Interviewer: The target is the phage protein Gp138 N-terminal domain-containing protein from Lactobacillales.

Target sequence: MFFEEFKRNILQSINTCSLGRIVSINGNKASVQPLFMMKTSDGKLLKQTLINDVPITKHCIDDAIIGATVVYIAAQRSIANLNGSNFIDPAAHTLMSDNDAIILGVL

Starting minibinder sequence: SKALETLTAALLAFAGNNPKAMKSFMRYMDRLEKLFDKGEATEEGIAKEARRAAKEITKETGMPEVLEVLPDKKIDRLVKKAFH

Computed backbone of the complex, before any changes:
């Protein structure tokens, strides 16, 4: 059942995974510069803010060096705010705030 | 297989919310599933599909960063690592 577990893990990441570059490392944590730009309401592209103190999972700590590109996850938006209505809590929409980011893999 | 999950998650992240790129990503997942179902999920077979997906996603997103971050050599290395 290897592929089914693999598929499940990927599908669980579909709304939360992103890419970034390690800028600095302190112990088992890194500062990560997101790779993707943020698009403003008027269509401008802005560099995302550096994410500080991002934990590095143990399986990739030896590969985590400054300059490496990483896959990280942010906290999933709460889907519970959608129960019983089509209303989405505006505070729950901001995936740009990656306070709970975790490095899951190094490319 | 953390390396394959890392590679696949990177492809997903590049596909993002681009509908055409997401279709290419889903085709990659379907093709991998078929390889596993047929007992043909070899190192080269998986690497070939991942390289194909990276090229398709590059074309559809217009993002040269896809192939800069995931050149064929890096994809091949990640797949090889998944088999060890």
């Amino acid at each position: 059942m290897f592929f089914e577990e693999f598929k499940r893990n990927i599908l669980q990441s579909i709304n939360t995974c992103s890419l970034g570059r390690i800028v600095s490392i302190n112990g088992n944590k890194a500062s990560v510069q997101p790779l993707f730009m943020m698009k403003t309401s008027d269509g401008k592209l802005l560099k995302q803010t550096l994410i500080n103190d991002v934990p590095i999972t143990k399986h990739c700590i030896d590969d985590a060096i400054i300059g490496a590109t990483v896959v990280y996850i942010a906290a999933q938006r709460s889907i519970a705010n959608l129960n019983g209505s089509n209303f989405i809590d505006p505070a729950a929409h901001t995936l740009m705030s990656d306070n709970d980011a975790i490095i899951l893999g190094v490319l | 297989s953390k390396a394959l999950e890392t590679l696949t998650a990177a492809l997903l992240a590049f596909a993002g919310n681009n509908p055409k790129a997401m279709k290419s990503f889903m085709r990659y997942m379907d093709r991998l599933e078929k390889l596993f179902d047929k007992g043909e999920a070899t190192e080269e077979g998986i690497a070939k599909e991942a390289r194909r997906a990276a090229k398709e996603i590059t074309k559809e997103t217009g993002m040269p960063e896809v192939l800069e971050v995931l050149p064929d050599k890096k994809i091949d290395r990640l797949v090889k690592k998944a088999f060890h």

All structures and effects on binding here are computed predictions, not measurements.

The first trial is A3G. What does that substitution do?

Designer: A3, in the binder's first helix, has no consistent contact with the target. With glycine, predicted affinity is essentially unchanged. Glycine makes no lasting contact either, so the methyl group seems to matter little.

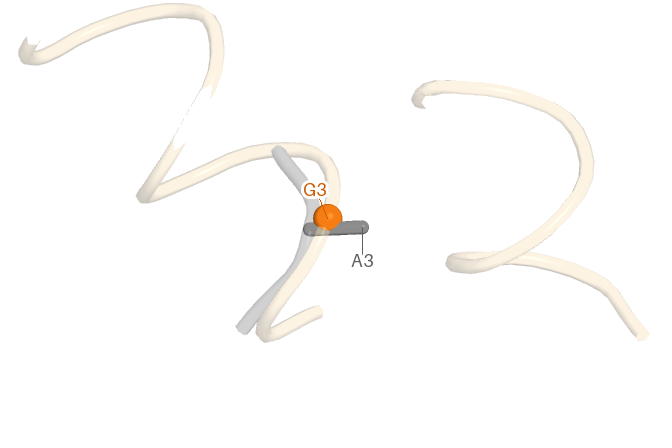
Binder substitution A3G, with the old side chain gray and the new residue orange; target residues, blue in close-ups, are too distant to appear here. The close-ups each come from a single predicted structure, whose polar contacts are dashed; the description keeps to bonds found in a majority of the models.

Interviewer: What about L78I?

Designer: L78, in binder helix 5, rests against target L107. The modelled interaction stays about as strong. Isoleucine keeps that contact, and binder L12 picks up target S13. Either hydrophobic isomer appears to serve, and the leucine stays.

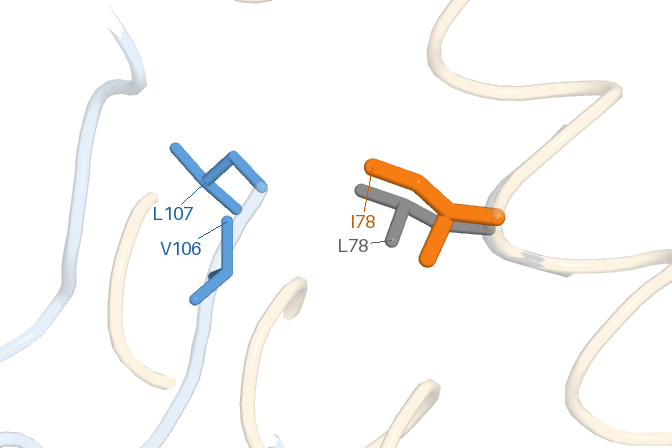
Binder substitution L78I beside target V106 and L107.

Interviewer: And M63V?

Designer: M63 reaches from a binder loop to the target's F36. Predicted binding hardly moves. The shorter valine loses the contact, which suggests that it contributes little.

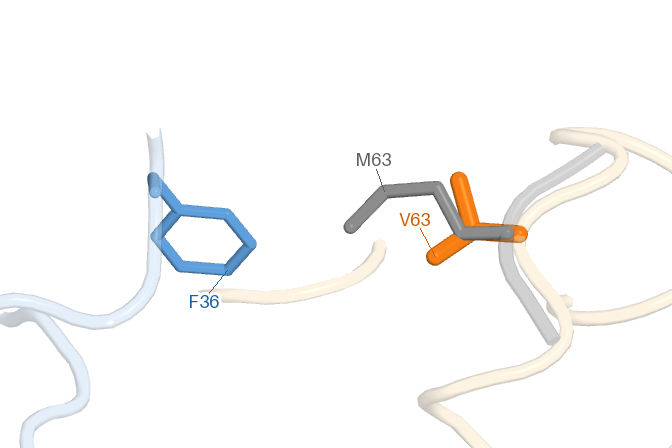
Binder substitution M63V with the target's F36.

Interviewer: E33D shortens an acidic side chain. What happens?

Designer: E33, in binder helix 2, lies against target F3 and forms a salt bridge with target K7. Predicted affinity is about the same. Aspartate still touches F3 but gives up the salt bridge, so that charge pair looks dispensable.

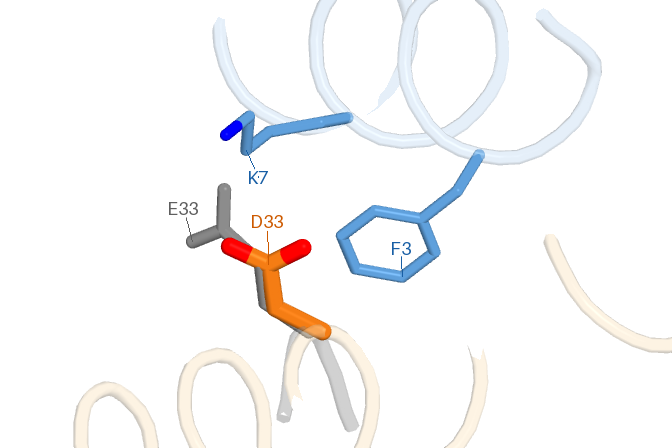
Binder substitution E33D near target F3 and K7.

Interviewer: How does T8V fare?

Designer: T8, in binder helix 1, meets F6 and I10 on a target helix. The variant is expected to bind about as well as the running best. Valine, similar in size and shape, keeps both partners, so the hydroxyl is probably unnecessary. Elsewhere, binder L12 gains target S13 and C17, binder A13 also reaches C17, and binder F14 loses target L35.

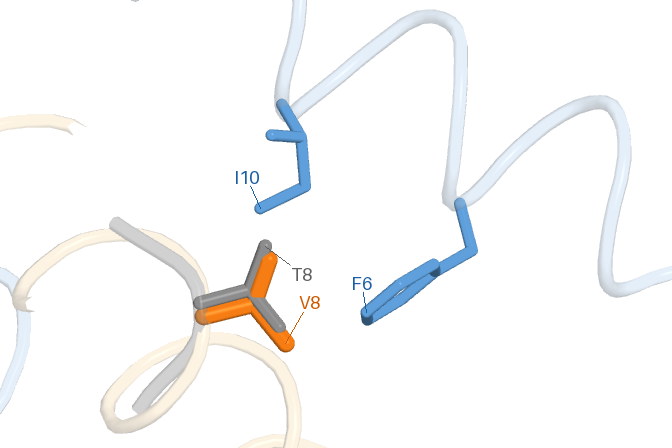
Binder substitution T8V against target F6 and I10.

Interviewer: What does L12F do?

Designer: L12, a turn further along that binder helix, contacts target I14. Predicted affinity decreases. The variant cannot be placed reliably on the target, so its contacts offer no explanation. One possibility is that a rigid ring fits poorly where leucine sits.

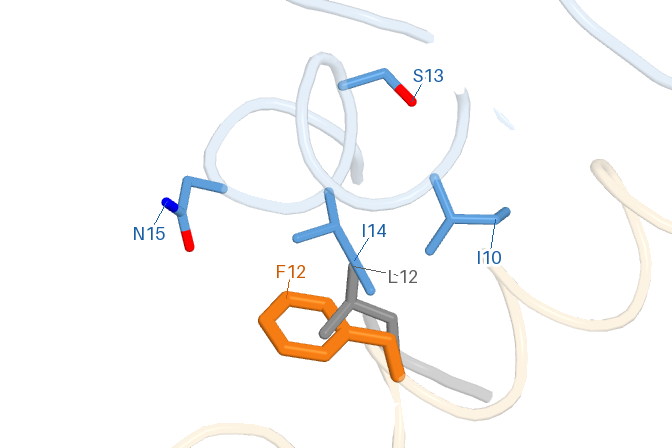
Binder substitution L12F with target I10, S13, I14 and N15.

Interviewer: And A10V?

Designer: The methyl group of A10, also in binder helix 1, sits against L107, the target's terminal residue. Predicted binding is far weaker. No dependable bound arrangement emerges, but a reasonable guess is that the space is too tight for a branched side chain.

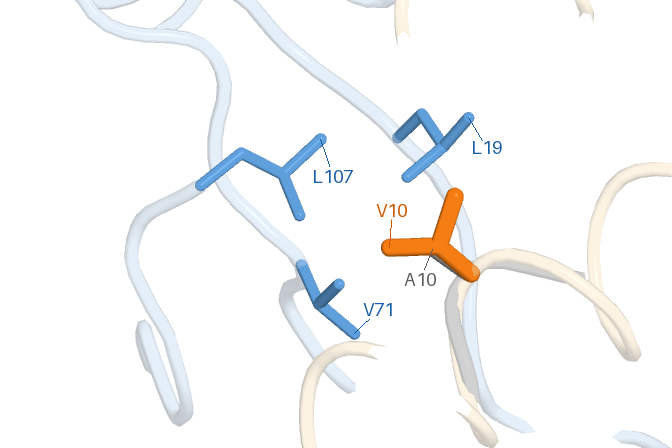
Binder substitution A10V among target L19, V71 and L107.

Interviewer: What about A10L at the same position?

Designer: This again replaces the alanine facing target L107. The modelled interaction gets much weaker, and the binder's placement is again uncertain. Leucine suits helices well, so excess bulk explains the two results better than valine's low helix preference does.

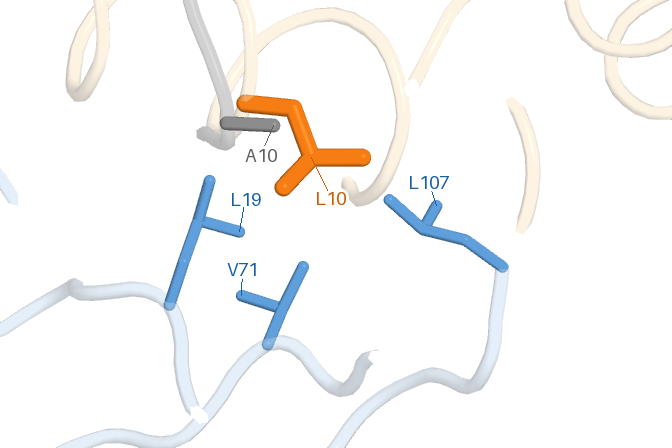
Binder substitution A10L among target L19, V71 and L107.

Interviewer: How does L70F compare with the running best?

Designer: L70, in a binder loop, also leans on target L107. With phenylalanine, predicted affinity is lower. The ring still meets L107, while binder L12 gains target S13 and binder F14 loses target L35. The larger side chain may shift the binder's seating, but both changes also accompany T8V, so they do not explain the drop by themselves.

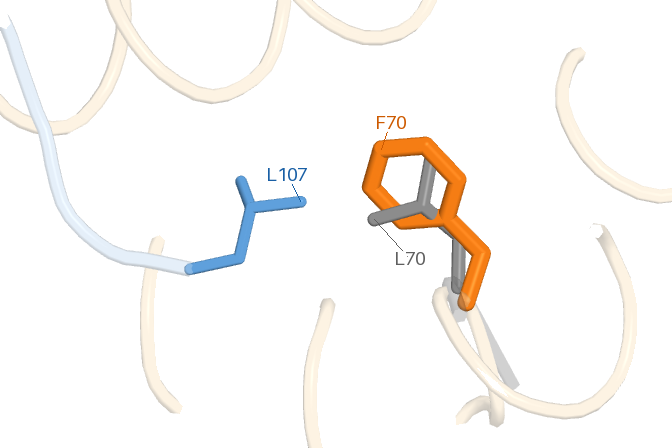
Binder substitution L70F next to target L107.

Interviewer: What happens with T8I?

Designer: The binder still has threonine here, against target F6 and I10. The isoleucine variant is expected to be a weaker binder. It keeps those partners, but binder M29 loses target F6 and binder F14 loses target L35. Since valine is tolerated, the likely problem is size: the extra carbon may nudge the helices apart.

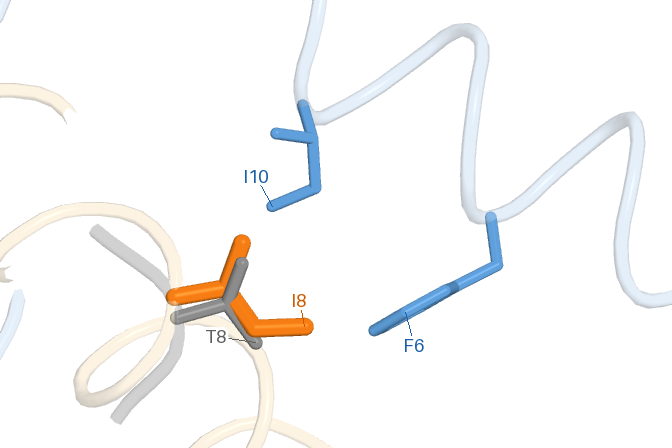
Binder substitution T8I against target F6 and I10.

Interviewer: And K81R?

Designer: K81, in binder helix 5, makes a salt bridge with target D63. There is no real change in predicted affinity. Arginine forms the same bridge, so either positive group seems adequate. The starting design remains the running best.

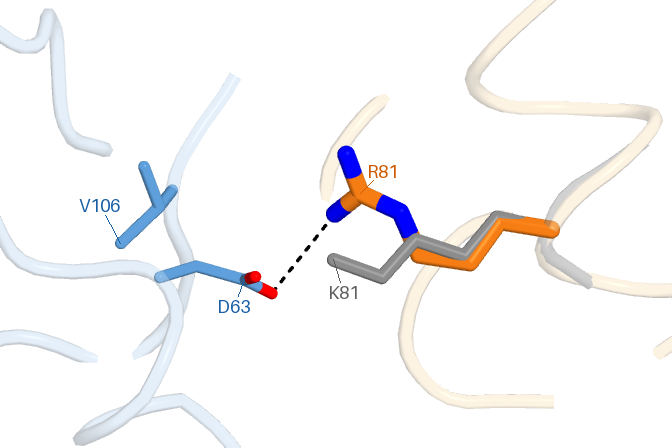
Binder substitution K81R near target D63 and V106, with the old binder superimposed on the new pose.

Interviewer: What does K2N do?

Designer: K2, at the start of binder helix 1, touches H59 in a target loop. Predicted affinity increases, and this variant becomes the running best. Asparagine has no persistent target contact, but binder L12 now reaches target S13 and C17. Removing a long, positive side chain beside H59 may let the helix settle better. That is tentative, since T8V brings the same L12 contacts without a predicted gain.

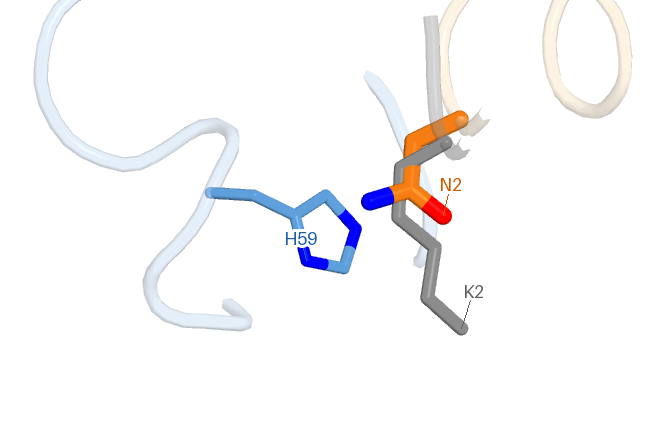
Binder substitution K2N with target H59.

Interviewer: With K2N carried forward, what about A13W?

Designer: In the running best, A13 of helix 1 lies against S18 and L19 on a target strand. Predicted affinity decreases sharply. Tryptophan keeps those contacts, adds the target's F36 and hydrogen bonds to the backbone of target C17. Binder T6 also gains target V71, but binder L12 loses target S13 and C17. Accommodating the big ring probably displaces the helix, at a cost the new contacts cannot repay.

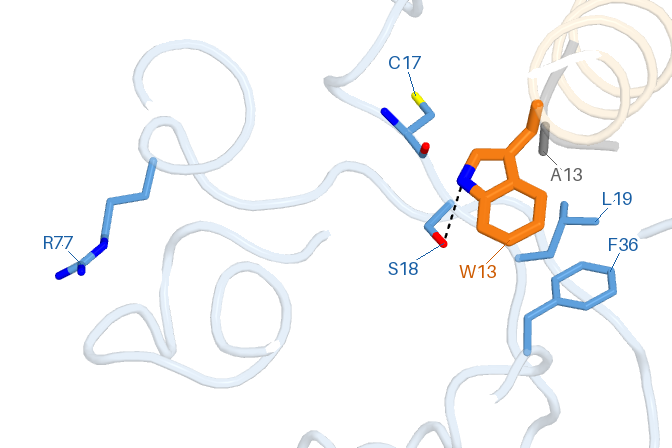
Binder substitution A13W with target C17, S18, L19, F36 and R77.

Interviewer: How does G16K fare?

Designer: G16, toward the end of binder helix 1, has no side chain and no regular partner on the target. With lysine the modelled interaction gets much stronger, making this the new running best. Lysine lies along target I14 and hydrogen bonds to the backbone of target I14 and C17. Binder L12 trades target S13 for I10, and binder L32 loses target F6.

Lysine probably suits this spot because its hydrocarbon stem can cover I14 while its amino group reaches backbone carbonyls left available where the target helix gives way to a loop. Replacing glycine may also steady the binder helix.

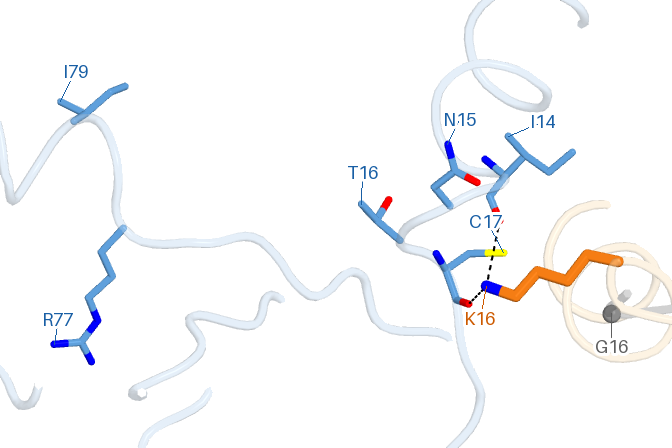
Binder substitution G16K with target I14, N15, T16, C17, R77 and I79.

Interviewer: On K2N+G16K, what does F36W do?

Designer: The binder's own F36, in helix 2, contacts target F2 and F3. Predicted binding stays level, so phenylalanine is retained. Tryptophan meets the same residues, and binder E5 gains target I10. This site seems to have room for a larger ring without rewarding it.

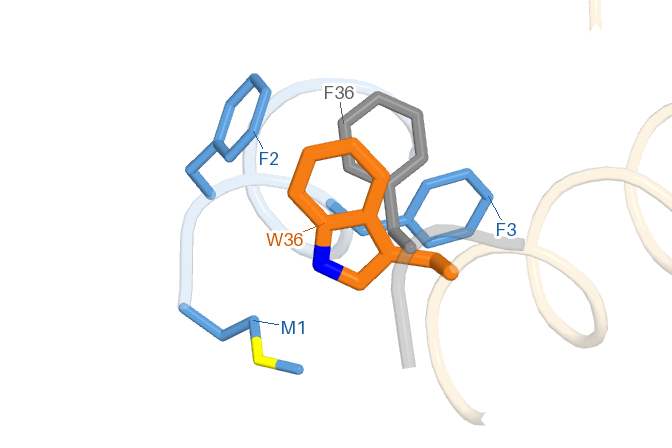
Binder substitution F36W beside target M1, F2 and F3.

Interviewer: And E5I?

Designer: E5, in binder helix 1, rests on target F6. Predicted affinity is much as before, and the running best stands. Isoleucine also touches F6, perhaps supplying little beyond what glutamate's carbon chain already provides.

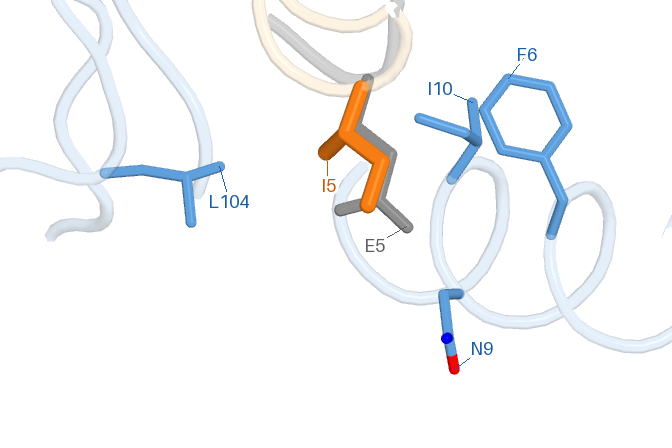
Binder substitution E5I with target F6, N9, I10 and L104.

Interviewer: What happens with A9L?

Designer: A9, midway along binder helix 1, only grazes target I10, C17 and V71. Predicted binding is stronger, and the substitution is kept. Leucine makes firm contact with I10 on the target helix and V71 on a target strand, probably filling a hydrophobic gap that alanine leaves open.

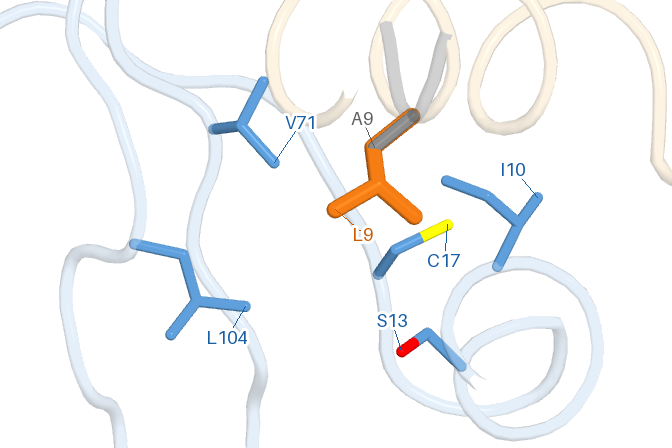
Binder substitution A9L among target I10, S13, C17, V71 and L104.

Interviewer: Which design ranks highest overall?

Designer: The one carrying K2N+A9L+G16K. It is expected to be a much stronger binder than the starting design, and its interface is predicted with confidence.

Final sequence: SNALETLTLALLAFAKNNPKAMKSFMRYMDRLEKLFDKGEATEEGIAKEARRAAKEITKETGMPEVLEVLPDKKIDRLVKKAFH

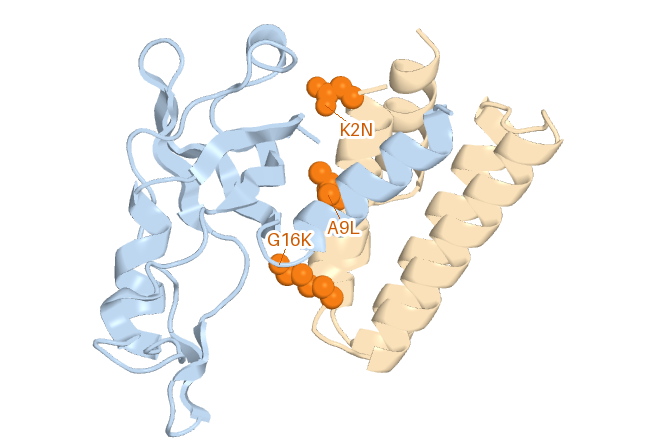
The whole final complex, with the target pale blue, the binder pale orange and the side chains from K2N+A9L+G16K as orange spheres.

Interviewer: So what does this target want from a binder?

Designer: The predictions favor a largely hydrophobic face on helix 1, with each side chain sized to its site. That means leucine at binder position 9 against target I10 and V71, leucine at 12 against target I10, I14 and C17, and threonine or valine at 8 against target F6 and I10. Alanine is preferred at 10, facing target L107, and at 13, facing target S18, L19 and F36. Toward the ends of the helix, they favor asparagine over lysine at 2 and, strongly, a lysine at 16 that can hydrogen bond to the target backbone.

Around that helix, binder F25, M29, L32, E33 and F36 cover the target helix from F3 to I10, while binder L70, K74 and L78 surround target L107. The predictions accept either acidic residue at binder position 33, phenylalanine or tryptophan at 36, leucine or isoleucine at 78, and lysine or arginine at 81, opposite target D63. Binder F14 meets target L19, L35 and F36, though no trial tests its importance.

What they disfavor is added bulk where contact is already close, above all at binder positions 10 and 13, and also at 8, 12 and 70. Larger side chains raise predicted affinity at 9 and 16, where the original residues fall short of the target.